The target is a DhaL domain-containing protein from a Marinimicrobia bacterium.

Target sequence: MKIKYIDGFRLQRAFQAGINHVITRKDYLNKINVFPVPDGDTGTNMAFTLATISEETKSNNNKQVSKVADAIADASLNGARGNSGSILAQFFVGFADGVSQLQKLTPKRFSQAIRTAKNYSYDALSEPKEGTILSVISDWADSVKNIHEKHDDFVKILDFAFEEAKESLRKTPEKLAILKKSGVVDAGAQGFVDFLEGIQHFI

Starting nanobody, numbered sequentially along its chain: QVQLVESGGGLVQAEGSLRLSCLVSGDTFGYSLLGWYRQAPGKQREFVARIYGRNRTEYADSVRGRFTISKDNSKKTLYLQMGSLQPEDTAVYYCRLVTDGYYWGQGTQVTVSS

Predicted structure:
């Protein structure tokens, strides 16, 4: 089945599926958390931020994609905790700004909004670092841009981009020495891939 | 096309005030991340303030409480109200817009004399 656009109903359901998957992964994300400090709370902070978004938006019923994106962004700012929550909040704010006033998303508009989201996420911290969630977000955004120029089906675009995000995650230890020494991937990056995985299984 | 034009820079005495303006052309003003950066001679460009998400604001620690960022959507203008200016605030101030790309203005010089 081809999906040529995403309206607010599809966005809400896909987003909720992504949130639910990350929440089930909380304990694992905490277990692998070694950067910037091994305080064991990355999964908890991501789960709290995402649970707040889910709770504040779960009764949302709006076909206009920009209204759903705005609600997600507002909820993420209210619920943001820790570095991981701040990066996710900026990501969702950038996505909402990127889809401003749109009724539905084409692949091209989705790609532009994802790049806006990526640019905002890099501004979330004073010292953004590669080998983290930011590397995976950036590589994922690049892959969406490349594949939408070849395909107009969201199923294919998201499938391809998800595979590229997983490869980017696998390479995080090559870019950040503490991850390489510890033998793990970045916990925030893993959480973002888990979010994408929940969306992928929903579609 | 997006264009950013700063104005309002100049020479001011310590403890003085100055208001910078940035006129933004284009259709995305109200739903964009807008900010101010500055670069002193021989130093790297540094973050000063930004406004996003319908008027949420963030400030560098060095200017918090002294500077206020704001915008006027009807005039498509970003502002930086700078109070209690000190010589170390001397820099070229740049307006910045973030969308699916980054856009910079040409900069406006602020010089704070002792």

All structures and binding effects here are computed, and none is measured in a laboratory.

What's the verdict on Tyr31Gly/Tyr52Leu/Asp100Asn? Unfavourable, with weaker predicted binding than the starting design. The edits remove CDR1 and CDR2 rings that rest against target Ser100, Gln101 and Val93, and neutralise a CDR3 residue beside target Gln112, Thr116 and Asn119. The mutant has no reliable placement, so we cannot single out a cause.

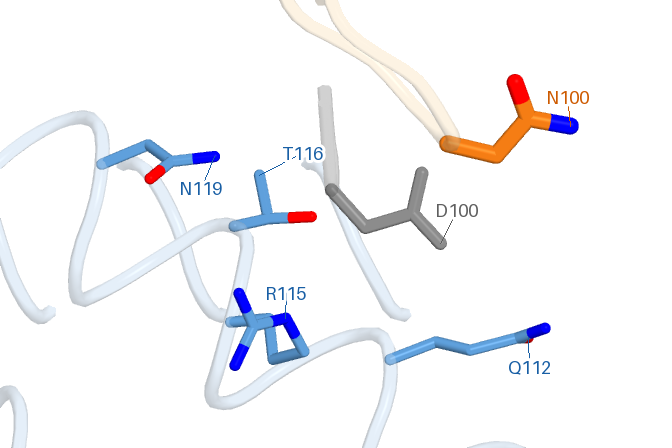
Asp100Asn near target Gln112, Arg115, Thr116 and Asn119, with the old side chain gray, the new one orange and target residues blue. Each close-up shows one of several predicted models, with close polar atoms joined by dashes; a bond that most other predictions lack is treated as absent in the text.

Does Gly53Ala/Thr99Pro/Gly101Asp compromise binding relative to the starting design? Yes, severely, the prediction says, and the arrangement of the complex becomes uncertain. Binder Thr99 makes a backbone hydrogen bond with target Asn119. Proline restricts the backbone and lacks an amide hydrogen, which may disturb that bond, though losing two flexible glycines could also matter.

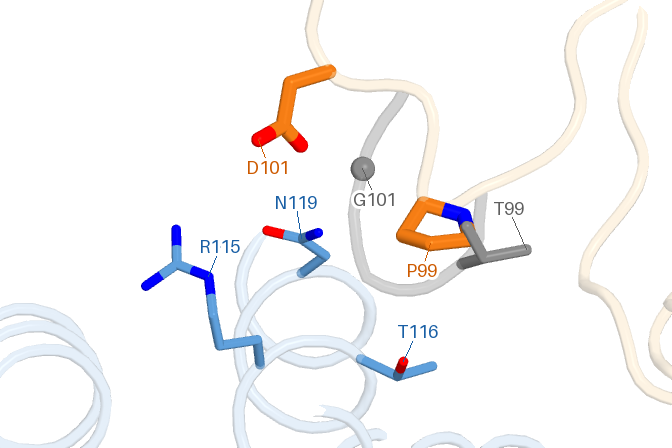
Thr99Pro and Gly101Asp near target Arg115, Thr116 and Asn119.

In the model, does Tyr52His/Val98His tighten or loosen the complex? It loosens it greatly, leaving no dependable structure. Binder Tyr52 lies against target Val93, and binder Val98 against target Tyr120. Polar histidines may suit these hydrophobic contacts poorly.

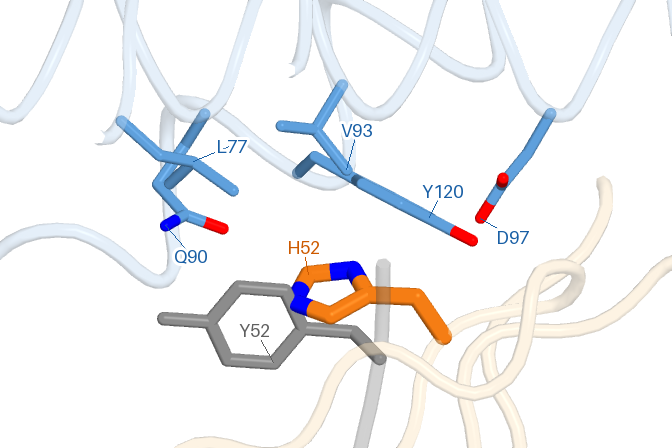
Tyr52His with target Leu77, Gln90, Val93, Asp97 and Tyr120.

What's the verdict on Ser32Arg/Leu33Arg in CDR1? Neutral: predicted binding is about the same, although the nanobody sits differently. Binder position 32, previously marginal, now hydrogen-bonds to the backbone of target Asp123 and Leu125, while position 33 leaves target Tyr120 for Leu77. Gains and losses may cancel, and the starting design stays.

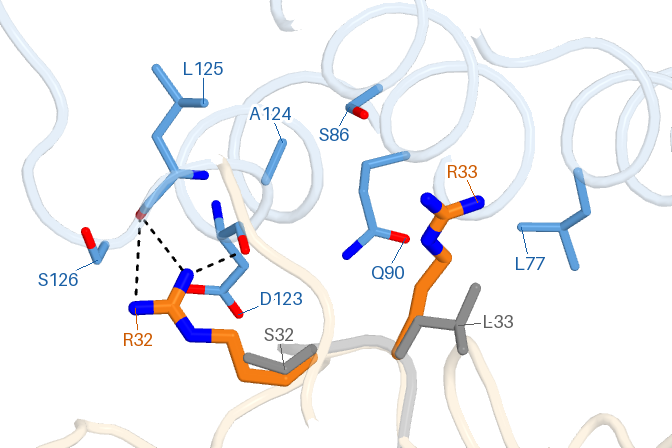
Ser32Arg and Leu33Arg near target Leu77, Asp123 and Leu125.

Does Arg54Gly in CDR2 compromise binding? No, it is a predicted improvement, and becomes the best design so far. Position 54 gives up a salt bridge with target Asp70, but the binder shifts and its Arg56 takes over that partner. The backbones of binder Gly54 and Gly53 now hydrogen-bond to target Asp97 and Tyr120, respectively. Removing the side chain plausibly lets the loop settle closer, outweighing some lost contacts with target Leu77 and Tyr120.

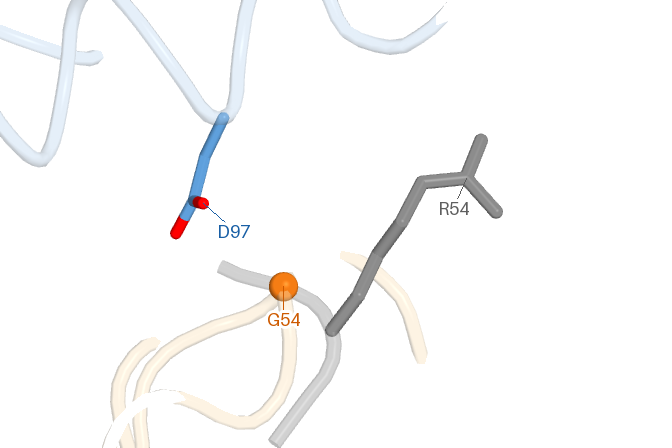
Arg54Gly beside target Asp97.

Does Tyr31Arg/Arg50Lys/Thr99Ile tighten or loosen the modelled complex? It loosens it sharply against the best design so far, and no trustworthy placement emerges. Binder Arg50 in CDR2 forms a salt bridge with target Asp123. Lysine keeps the charge but lacks arginine's broad hydrogen-bonding group, which is one possible cause among the three edits.

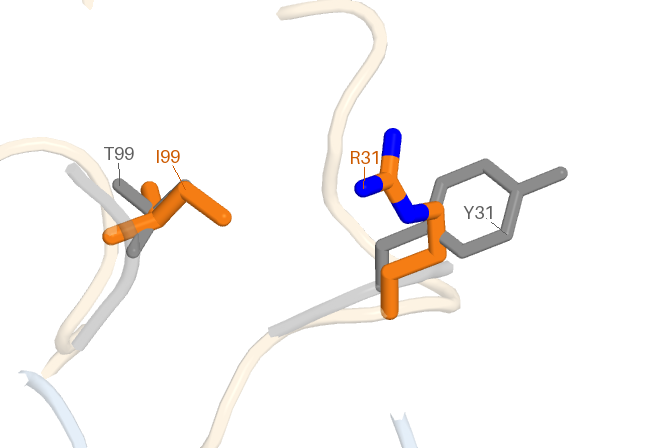
Tyr31Arg and Thr99Ile, with no target residue close enough to draw.

What's the verdict on Leu33Tyr/Tyr52Val/Gly53Leu? Very unfavourable: predicted binding is far weaker, and the docking is uncertain. All three binder positions normally meet target Tyr120, and binder Tyr52 also hydrogen-bonds to target Gln90. Valine cannot supply that side-chain bond, and the two enlarged residues may crowd the patch.

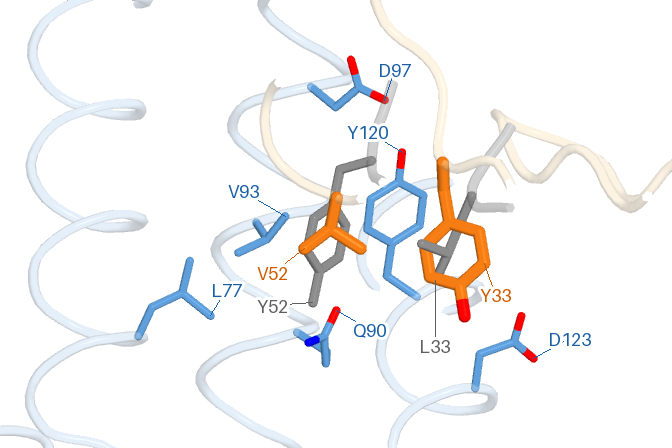
Leu33Tyr and Tyr52Val near target Gln90, Val93, Tyr120 and Asp123.

Does Tyr52Leu/Val98Lys/Tyr102Trp compromise binding? Yes, it is predicted to, and the nanobody adopts another orientation. Binder Leu52 still reaches target Val93, but position 98 leaves target Asn119 and Asp123, and position 102 loses target Tyr122 without finding a stable replacement. Displacing CDR3 may account for the cost.

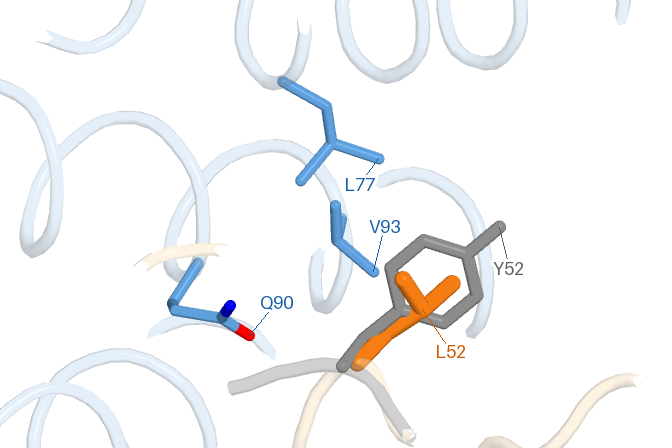
Tyr52Leu with target Leu77, Gln90 and Val93.

In the model, does Arg50His/Gly53Ile tighten or loosen the complex? It loosens it greatly, with no convincing bound structure. Histidine is short and mostly neutral, a poor substitute in the salt bridge to target Asp123. Isoleucine adds bulk where the binder's backbone meets target Asp97 and Tyr120. Either could be responsible.

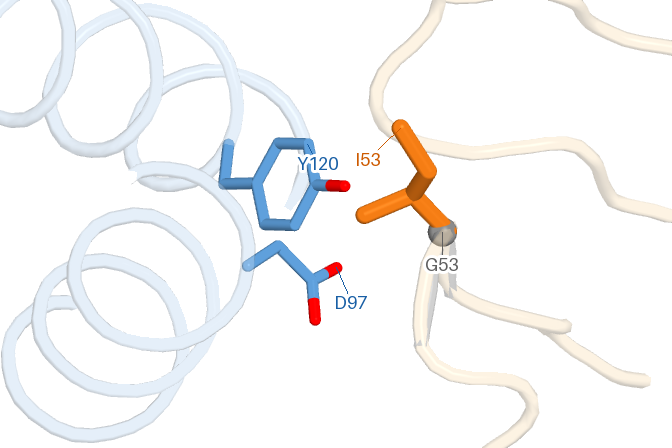
Gly53Ile beside target Asp97 and Tyr120.

What's the verdict on Glu58Gln/Thr99Ser/Tyr102His? Favourable: predicted binding improves, making this the best design so far. Binder Ser99 keeps the backbone bond to target Asn119, His102 still leans on target Tyr122, and Gln58 has less contact with target Leu77. Shedding a negative charge might help near this acidic surface, but the contacts do not explain the gain.

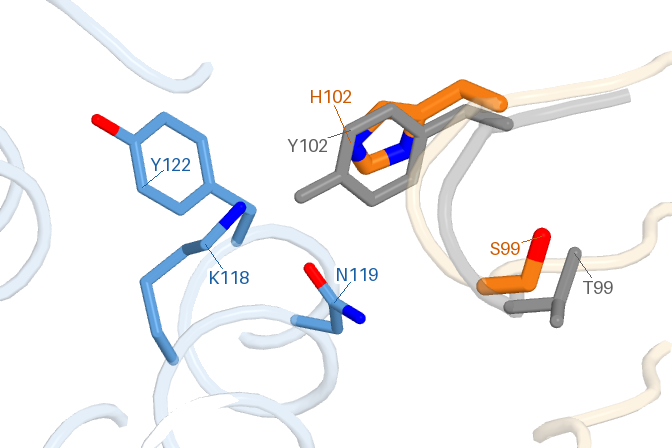
Tyr102His and Thr99Ser near target Lys118, Asn119 and Tyr122.

Does Arg50Tyr compromise binding relative to the best design so far? Yes, by a wide predicted margin. Tyrosine keeps a hydrogen bond to the backbone of target Asp123, but loses the salt bridge and the contact with target Gln90. Binder Gly53 and Gly54 each lose a backbone bond too. Since the lysine mutant also fares badly, albeit with other edits, arginine's shape may matter alongside its charge.

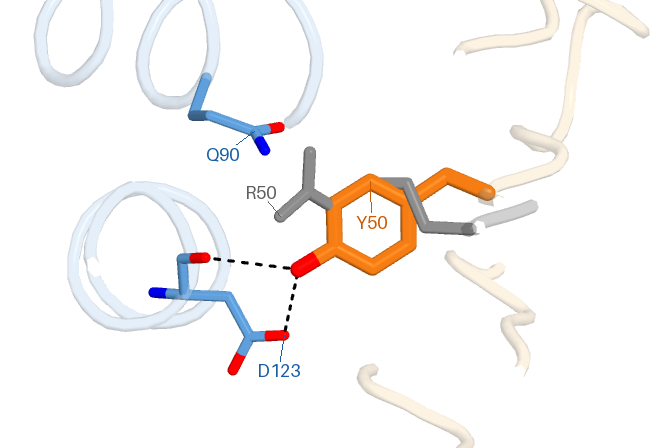
Arg50Tyr with target Gln90 and Asp123.

Does His102Phe tighten or loosen the modelled complex? It loosens it. The binder shifts, and this CDR3 ring leaves target Tyr122 for Phe48 and Arg81, while two CDR2 backbone bonds disappear. Histidine and tyrosine both stay beside target Tyr122, so a polar group on the ring may help hold that arrangement.

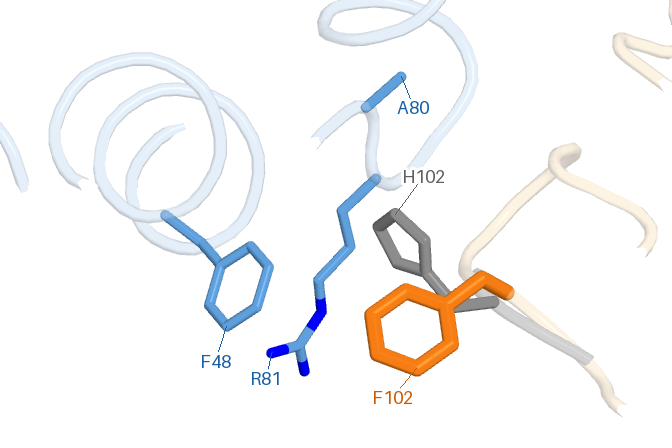
His102Phe near target Phe48, Ala80 and Arg81.

What's the verdict on Leu33Tyr? Strongly unfavourable, with much weaker predicted binding. Tyrosine retains leucine's contacts with target Tyr120 and Asp123 and even adds a hydrogen bond to the latter. However, binder Gly53 loses its bond to target Tyr120, suggesting that the larger ring disturbs the neighbouring loop's fit.

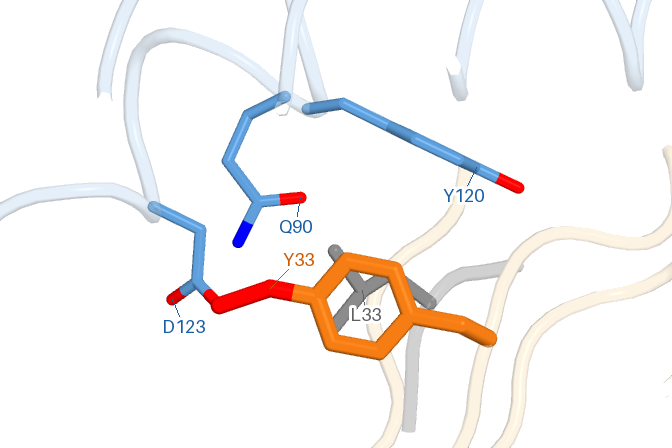
Leu33Tyr with target Gln90, Tyr120 and Asp123.

Does Tyr31Gly/Gln58Phe compromise binding? No, the model favours it, and it becomes the best design so far. Binder position 31 trades a backbone bond with target Tyr120 for a glancing contact, and Phe58 only brushes target Leu77. The contacts offer no clear explanation, and neither edit can claim the credit alone.

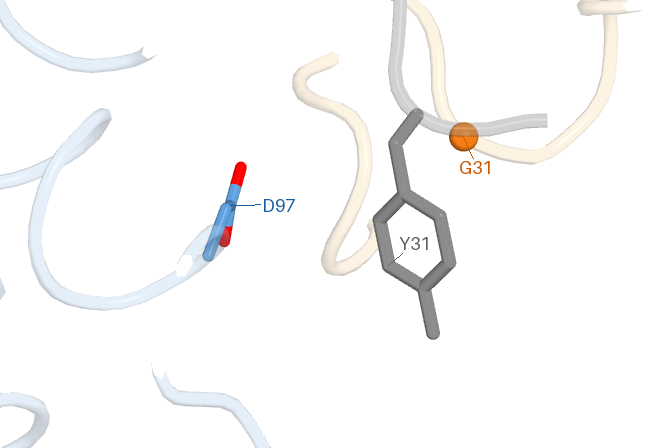
Tyr31Gly near target Asp97.

In the model, does Gly31Lys/Arg96Val/Asp100Glu tighten or loosen the complex? It loosens it drastically, and the placement becomes unreliable. Valine cannot keep binder Arg96's salt bridge with target Asp123, and the longer glutamate may misalign binder Asp100's bridge with target Arg115. Both are plausible costs, though the lysine could also contribute.

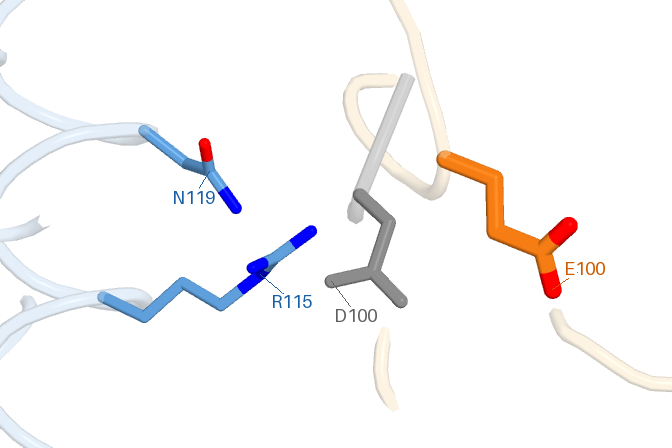
Asp100Glu near target Arg115 and Asn119.

What's the verdict on Leu33Asn/Gly53Ala? Very unfavourable, with predicted binding far below the best design so far. Binder Asn33 hydrogen-bonds to target Tyr120, but Ala53 loses the backbone bonds to target Asp97 and Tyr120. Binder Arg56 gains contacts, while Tyr37 loses its hydrogen bond and Arg50 its salt bridge to target Asp123. Even a methyl group may be too much at position 53, though that edit is not isolated.

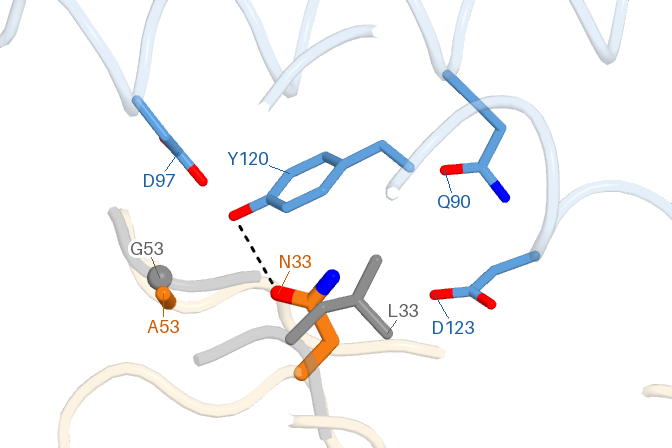
Leu33Asn and Gly53Ala with target Gln90, Asp97, Tyr120 and Asp123.

Does Gly54Lys compromise binding? Yes, heavily in the prediction, with no dependable structure to inspect. Binder Gly54 bonds to target Asp97 through its backbone. Despite the acidic neighbours, a long positive side chain may obstruct that close approach, consistent with glycine also outperforming the original arginine.

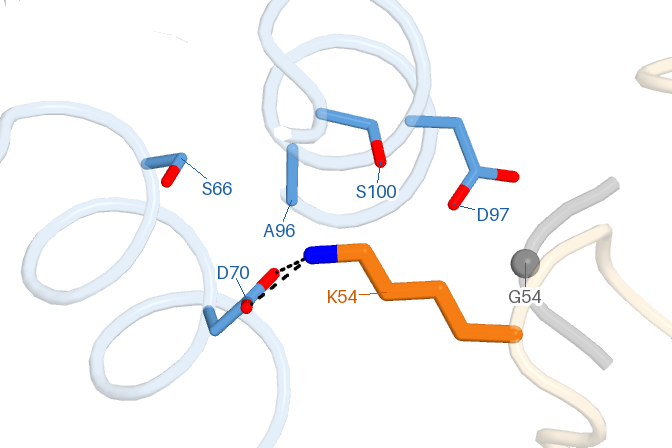
Gly54Lys near target Asp70, Ala96, Asp97 and Ser100.

The best design overall carries Tyr31Gly/Arg54Gly/Glu58Phe/Thr99Ser/Tyr102His. It is predicted to bind far better than the starting nanobody, with a confidently modelled interface.

Final sequence: QVQLVESGGGLVQAEGSLRLSCLVSGDTFGGSLLGWYRQAPGKQREFVARIYGGNRTFYADSVRGRFTISKDNSKKTLYLQMGSLQPEDTAVYYCRLVSDGHYWGQGTQVTVSS

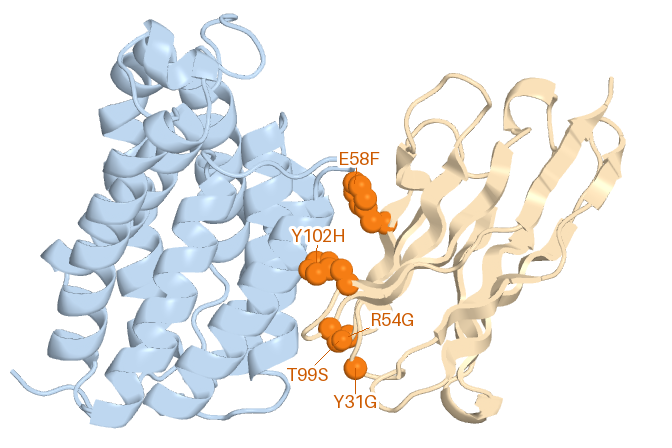
The final complex, with the target pale blue, the binder pale orange and side chains that differ from the start as orange spheres.

So what does this target want from a binder? The predictions favour positive partners for its aspartates: binder Arg50 and Arg96 at target Asp123, supported by framework Tyr37, and binder Arg56 at target Asp70, Asp74 and Asp97. Around target Gln90, Val93, Asp97 and Tyr120, they favour a close fit, with a moderately sized Leu33, an aromatic, hydrogen-bonding Tyr52, and glycines at binder positions 53 and 54. In CDR3, Val98 and the backbone of Ser99 meet target Asn119, Asp100 pairs with target Arg115, and a polar ring appears to suit position 102.

The predictions argue against replacing binder Arg50, putting tyrosine at 33 or phenylalanine at 102, and restoring a long side chain at 54. Side chains at 53 also look costly, although they are only tried alongside other edits. An extra hydrogen bond or charge appears to be worth little here if it pushes the CDR2 backbone away from the target.